# Fitting a minibinder to a hemerythrin-like helical face

A phenylalanine sits on a helical face of the target, a hemerythrin-like domain-containing protein from Actinomycetes, with small residues on one side and charged ones on the other. An 83-residue minibinder is modelled against this face. All structures and binding outcomes here are computational estimates, and none has been measured.

Target sequence: MTEGEKARLIAWSNEMRAVHERLREALRATRASLREGRCGESATRELLLFCHGFCTALNGHHESEDRTLFPAIAAAYPDLRETLRQLEQDHSMISHLLTGLQASVDRSDPPDTLEQHLEGIAAVMENHFRYEERRLLTVLETLTLDRDLREALGPL

Starting binder: DRELEDLLERLRKEAKRKKNDRIKVRIYFVIVFVQHKFRHHHHHHDKEEIIDLLEELIALLRRKKDHQTSHILKDIYDFFRSL

The predicted pose of the binder on its target:
């Protein structure tokens, strides 16, 4: 089986949905770890692991899309270039919000401040995922792309 | 390099089978950190951070009697110790 045939076996639409769901799970787990840290203690080591892990995973997902998946979509579907540019702007905005969360975690800001960061990120991420899925999932059902899954969609 | 990626893929498969979200996500984050730190492997300090994360997760999973997952993590641990 050639590399092109292996690429056609990847259901990119299913894989994008799966990565987005794992990121939703990661965000829920991160917010839950914050609630446990409110038992009269500073942020726990687990909370710090979850916040940094989530930031790395979401940035990694968007960086992989920007670097690998979106260029392939733009090449196959030039009419989507403006949509992809808008999605990349969303990625840049989310990266900025994640930088704010990481700085807040590094300062040991109180749990209410960390929750405010996570709440804002949750809203923006969900709106972004829904828009991205609405615009791209049909295209991804037909996309042939001979690239590694992790290269195109990130570490999760 | 190929050995590490094979081990990480086995670990992802085990993570997908976990019903406990907290354990599942913790395994995912170890995978993320191992891949990220390995790709940017410039310092001895990075190796020790990965080893510490692996030791903690292995101990947790052994307490929960998850020997299949802890065995995979031990293989990853041994890979980094051999570097």
């Amino acid at each position: 089986m050639t590399e092109g045939e292996k690429a056609r076996l990847i259901a990119w639409s299913n894989e994008m949905r799966a990565v987005h769901e794992r990121l939703r799970e990661a965000l829920r787990a991160t917010r839950a770890s914050l609630r446990e840290g409110r038992c009269g203690e500073s942020a726990t080591r687990e909370l710090l692991l979850f916040c940094h892990g989530f930031c790395t995973a979401l940035n990694g997902h968007h960086e992989s899309e920007d670097r690998t998946l979106f260029p392939a979509i733009a090449a196959a579907y030039p009419d989507l270039r403006e949509t992809l540019r808008q999605l990349e702007q969303d990625h840049s905005m989310i990266s900025h919000l994640l930088t704010g969360l990481q700085a807040s975690v590094d300062r040991s800001d109180p749990p209410d401040t960390l929750e405010q960061h996570l709440e804002g990120i949750a809203a923006v991420m969900e709106n972004h995922f829904r828009y991205e899925e609405r615009r791209l999932l049909t295209v991804l059902e037909t996309l042939t792309l001979d690239r590694d899954l992790r290269e195109a969609l990130g570490p999760l | 390099d190929r050995e590490l990626e094979d081990l990480l893929e086995r670990l992802r498969k085990e993570a997908k089978r976990k019903k406990n979200d907290r354990i599942k996500v913790r395994i995912y984050f170890v995978i993320v950190f191992v891949q990220h730190k390995f790709r940017h492997h410039h310092h001895h300090h990075d190796k020790e951070e990965i080893i510490d994360l692996l030791e903690e997760l292995i101990a947790l999973l052994r307490r929960k009697k998850d020997h299949q997952t802890s065995h995979i993590l031990k293989d990853i641990y041994d890979f980094f110790r051999s570097l």

Every substitution is in the binder, and each mutant is made from, and compared with, the best design so far.

## The charged rim

Is E9->Y + R26->E predicted to be good or bad for binding? Bad. In the starting binder, E9 on helix 1 forms a salt bridge with target R150, while R26 on helix 2 pairs with target E46 and lies against L49 and F50. Tyrosine removes one charge, and glutamate would put acid beside acid. Either could hurt, but the mutant has no reliable pose to examine.

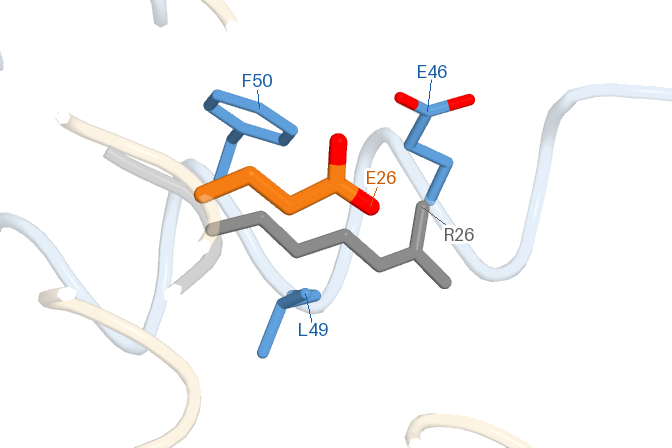
R26->E near target E46, L49 and F50, with the old side chain gray, the new one orange and target residues blue. Each close-up shows one of several predicted models, with close polar atoms joined by dashes; a bond that most other predictions lack is treated as absent in the text.

Is it fair to say that R22->K + R26->M outperforms the best design so far in predicted binding? No, it is on par. Binder R22 bridges target E36 and E46; lysine keeps only the E46 bridge but adds contact with F50. Methionine at 26 retains F50 while giving up E46 and L49, and binder F33 loses its packing. The starting design stays.

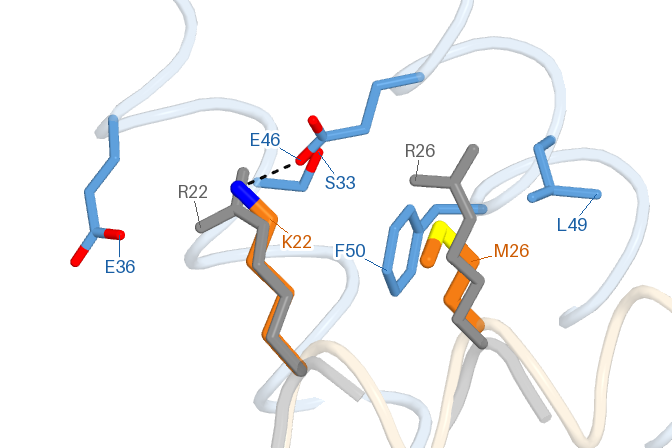
R22->K + R26->M beside target S33, E36, E46, L49 and F50.

## The nonpolar center

Is F29->D + Q35->M predicted to bind more strongly? No, it appears to bind far more weakly, with no dependable pose. Binder F29, midway along helix 2, rests on target A26, F50, G53 and F54, whereas Q35 only grazes P155. Burying a carboxylate in that nonpolar patch is the likelier problem, though the pair does not isolate it.

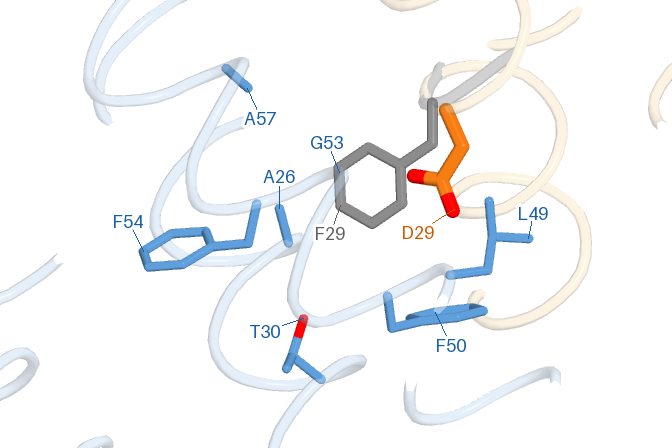
F29->D laid onto the earlier pose, among target A26, L49, F50, G53 and F54.

Weaker or stronger in the model: the binder with F29->M + L53->R? Far weaker, again without a trustworthy pose. Methionine is nonpolar but lacks the flat ring that covers the target patch. Binder L53, on helix 3, has only slight contact with target L49, and arginine would bring a charge there. Either may be responsible.

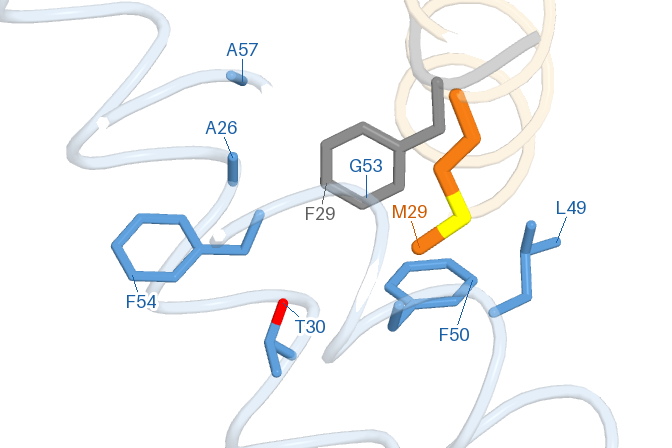
F29->M laid onto the earlier pose, among target A26, L49, F50, G53 and F54.

Could you say whether the binder is expected to attach better after K24->E + Y28->D? It attaches far less well in the model, which finds no convincing placement. Binder K24 pairs with target E25, and Y28 lies against target R22 and L156. The substitutions turn an attraction into a likely repulsion and remove a broad ring.

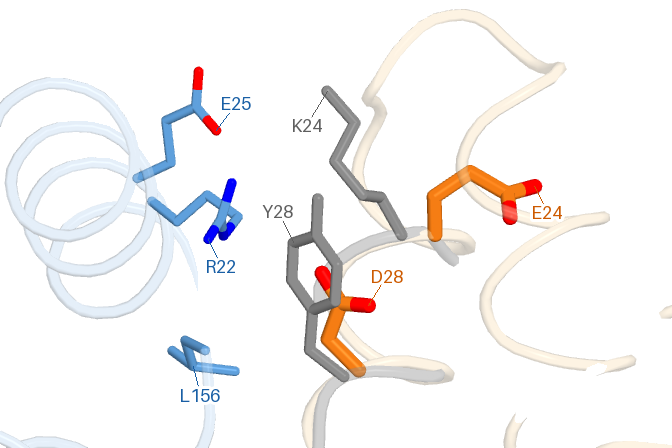
K24->E + Y28->D near target R22, E25 and L156.

## The flanks of helices 2 and 3

Good or bad for predicted binding: R22->K + D52->L? Good. Here binder K22 keeps both bridges, to target E36 and E46, and adds packing on F50. On helix 3, D52 has no lasting target contact, but leucine reaches target R45, whose long stem offers nonpolar surface. The credit cannot be divided, and both substitutions are carried forward.

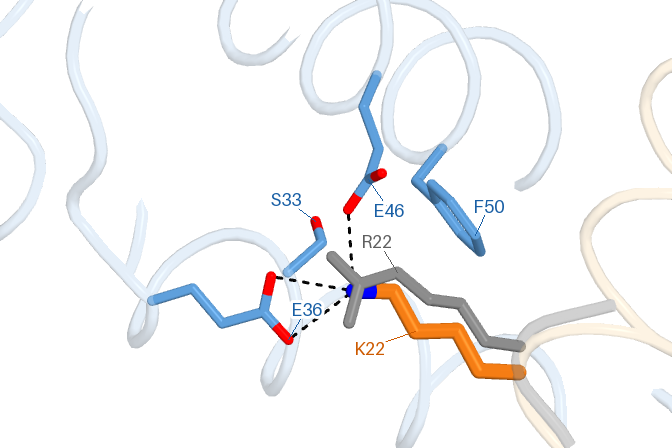
R22->K beside target S33, E36, E46 and F50.

Would it be accurate to say that R26->L + E56->W improves predicted binding? No, it underperforms. Leucine touches target L49 and F50, and tryptophan spreads over R45, E46 and L49. However, the salt bridges from binder R26 to E46 and binder E56 to R45 vanish, as does the packing of binder L52. Extra nonpolar contact apparently fails to repay these losses.

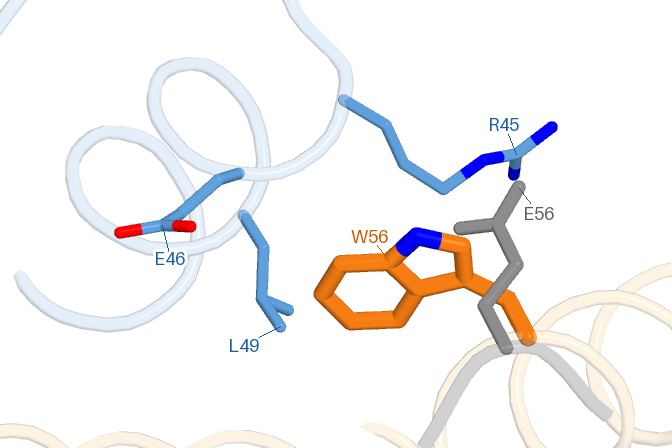
E56->W near target R45, E46 and L49, with the old binder laid onto the new pose.

Is the F33->H mutant predicted to hold the target more tightly? No, it appears weaker. Binder F33, on helix 2, covers target L49, H52 and G53, while histidine reaches only H52. Binder L52 also slips off target R45. A smaller, more polar ring probably suits this surface less well.

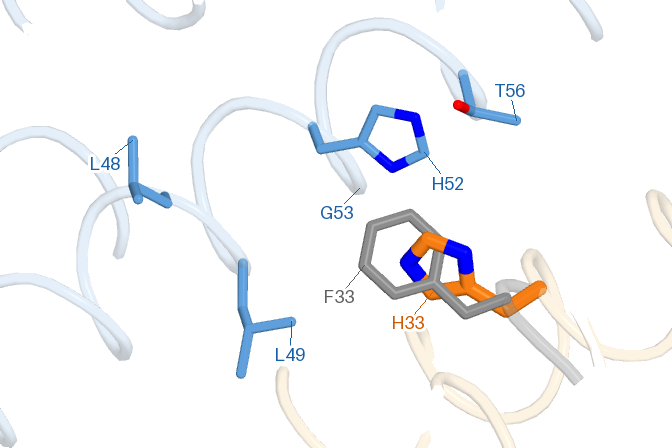
F33->H near target L48, L49, H52, G53 and T56.

Does K22->A make predicted binding weaker or stronger? Weaker. Alanine loses the bridges to target E36 and E46 and the contact with F50. Binder V25 also leaves target F50 and F29 leaves L49, although V32 gains A57. Lysine seems to serve twice, with a charged tip for the acids and a carbon chain for the ring.

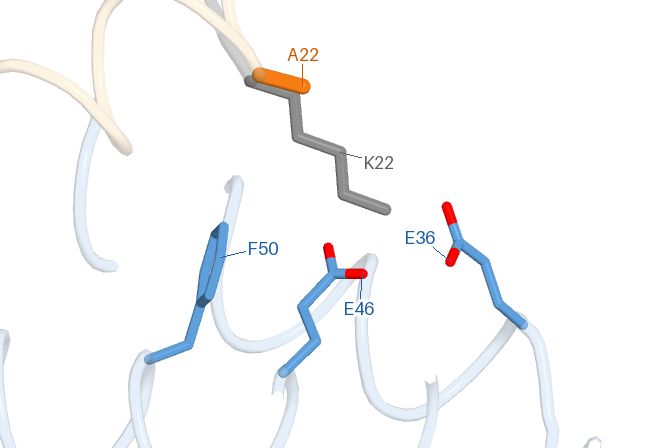
K22->A near target E36, E46 and F50.

After E56->D, is the binder expected to attach better than before? Yes, far better. Aspartate keeps the salt bridge with target R45 and adds a hydrogen bond to S42, while binder R26 gains packing on target E46. Being one carbon shorter may place the carboxylate where it can reach both partners. This substitution is kept.

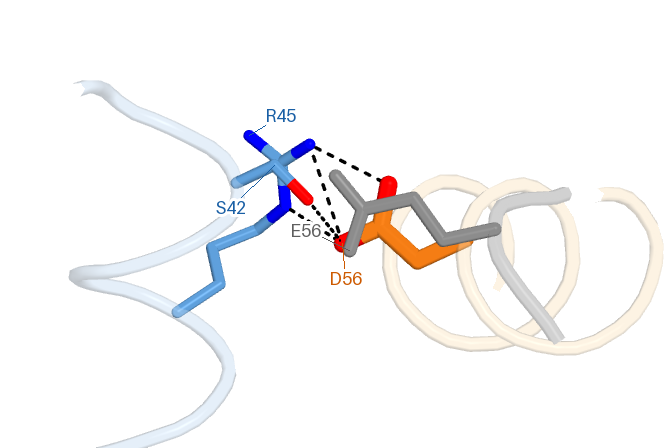
E56->D beside target S42 and R45.

## The edge of the patch and the supporting helix

Is V32->I good or bad for modelled binding? Good. Both side chains, on helix 2, pack against target T56 and P155, so the contacts alone do not explain the gain. Isoleucine's extra carbon may fill the space more snugly. It joins the best design so far.

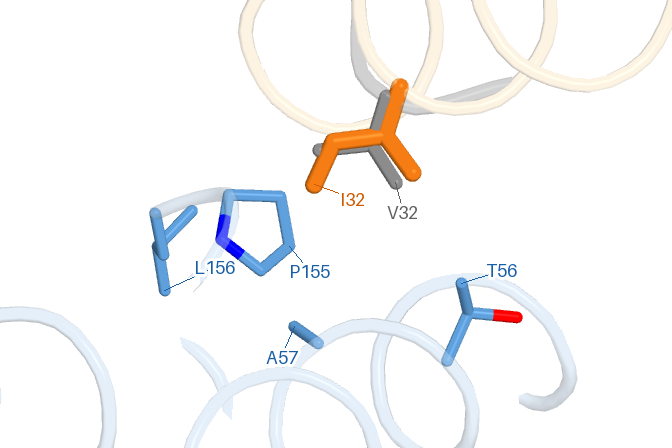
V32->I near target T56, A57, P155 and L156.

Can we say that T69->A outperforms the best design so far? No, its predicted binding is far worse. Position 69, on binder helix 4, makes no steady target contact with either residue. Elsewhere, binder K22 loses target S33, F29 and V30 lose L49, I32 gains A57, and F33 gains L49 and H52. These shifts suggest an indirect effect but do not explain its size.

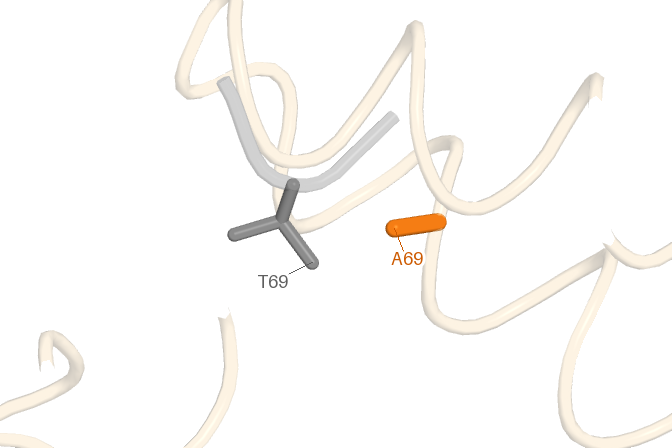
T69->A with the old binder laid onto the new pose and no target residue close enough to draw.

## Helix 2 and its surroundings

Is stronger binding predicted for K22->R + F29->V? No, it appears far weaker, and no credible pose emerges. Binder K22 touches target S33 and F50 and bridges E36 and E46, while F29 spans A26, L49, F50, G53 and F54. Arginine makes both bridges in the starting design, so suspicion falls mainly on valine, which is probably too small for the patch.

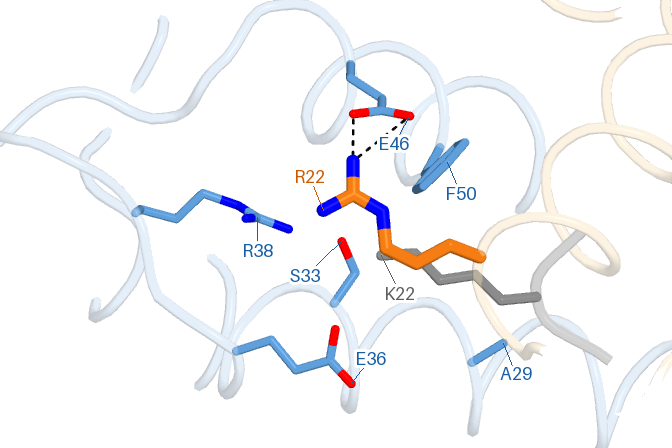
K22->R near target S33, E36, R38, E46 and F50.

Weaker or stronger, by prediction: K24->G + D56->V? Weaker. Binder K24 loses its bridge to target E25 and D56 its bridge to R45, and neither replacement keeps a steady contact. Glycine may also loosen helix 2. Binder D21 loses a bridge to target R28, and new contacts, including binder K16 with target E15, apparently do not compensate.

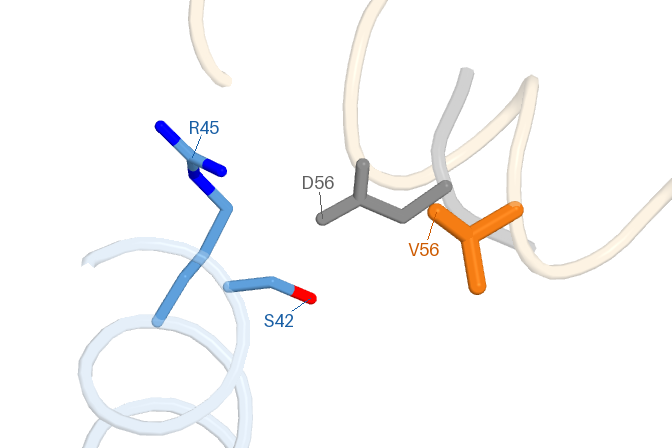
D56->V near target S42 and R45.

Could you say whether D21->E + H36->E is expected to improve attachment? Yes, it attaches better in the model. At the start of helix 2, the longer E21 keeps the bridge to target R28 and adds packing on E25 and R28, though it remains near E25's like charge. Farther along, binder H36 has no lasting contact, whereas glutamate hydrogen-bonds to target H52. Either may help, and both are carried forward.

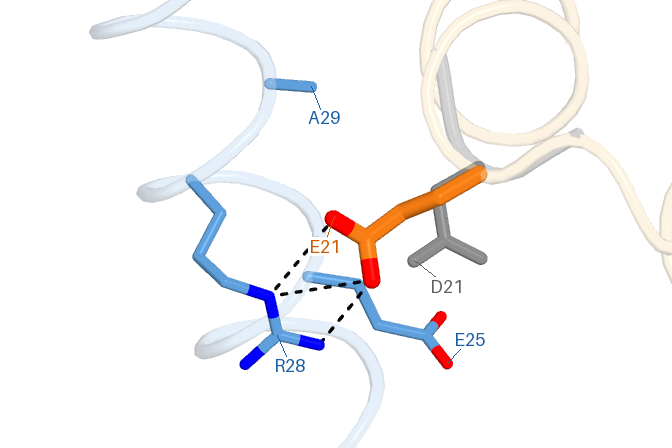
D21->E beside target E25, R28 and A29.

Is D1->S + I51->L good or bad for predicted binding? Neither. Binder position 1, at the chain's tip, and position 51, on helix 3, make no steady target contact before or after, which fits the unchanged outcome. The substitutions are not kept.

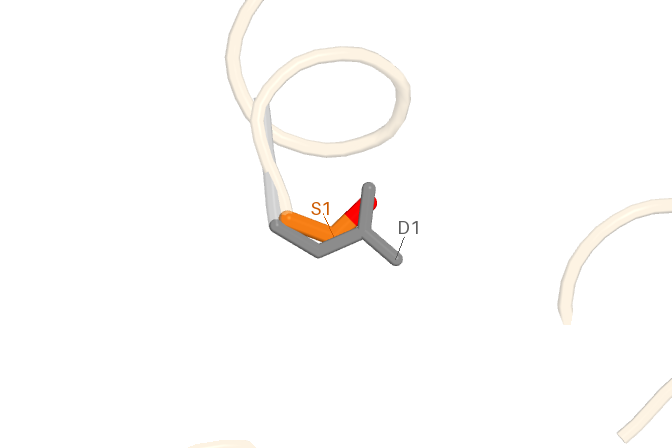
D1->S, with no target residue close enough to draw.

## What this target wants

The best design overall carries D21->E + R22->K + V32->I + H36->E + D52->L + E56->D. It has a confidently modelled interface and is predicted to bind far better than the start.

Final binder: DRELEDLLERLRKEAKRKKNEKIKVRIYFVIIFVQEKFRHHHHHHDKEEIILLLEDLIALLRRKKDHQTSHILKDIYDFFRSL

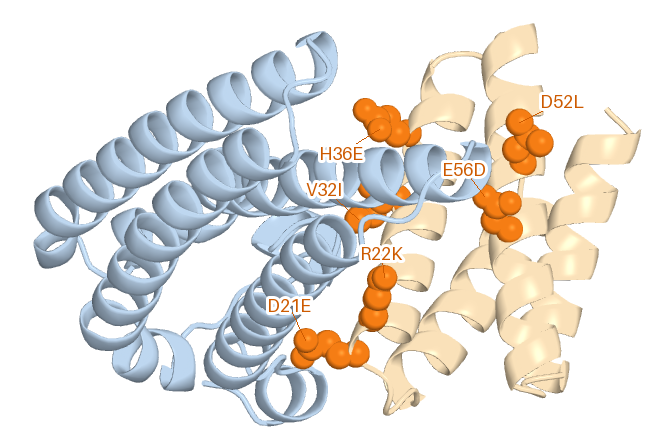
The final complex, with the target pale blue, the binder pale orange and side chains that differ from the start as orange spheres.

The predictions favor a nonpolar center on binder helix 2: F29 over target F50, G53 and F54, flanked by V25 and Y28, with I32 against target T56 and P155. Every mutant lacking F29 fares far worse, although each carries a second substitution. Phenylalanine is also preferred to histidine at 33, even though its contacts vary between models.

Around that center, they favor complementary charges of suitable length. Binder K22 and R26 face the target's acids E36 and E46, K24 meets target E25, and E9 meets target R150. The short D56 engages target S42 and R45. Binder E21, E36 and L52 add contacts with target R28, H52 and R45 respectively, though none is tested alone.

The predictions argue against shrinking or charging the central rings, reversing rim charges and trading salt bridges for nonpolar bulk. They also favor keeping binder T69, which appears to matter without any steady contact with the target.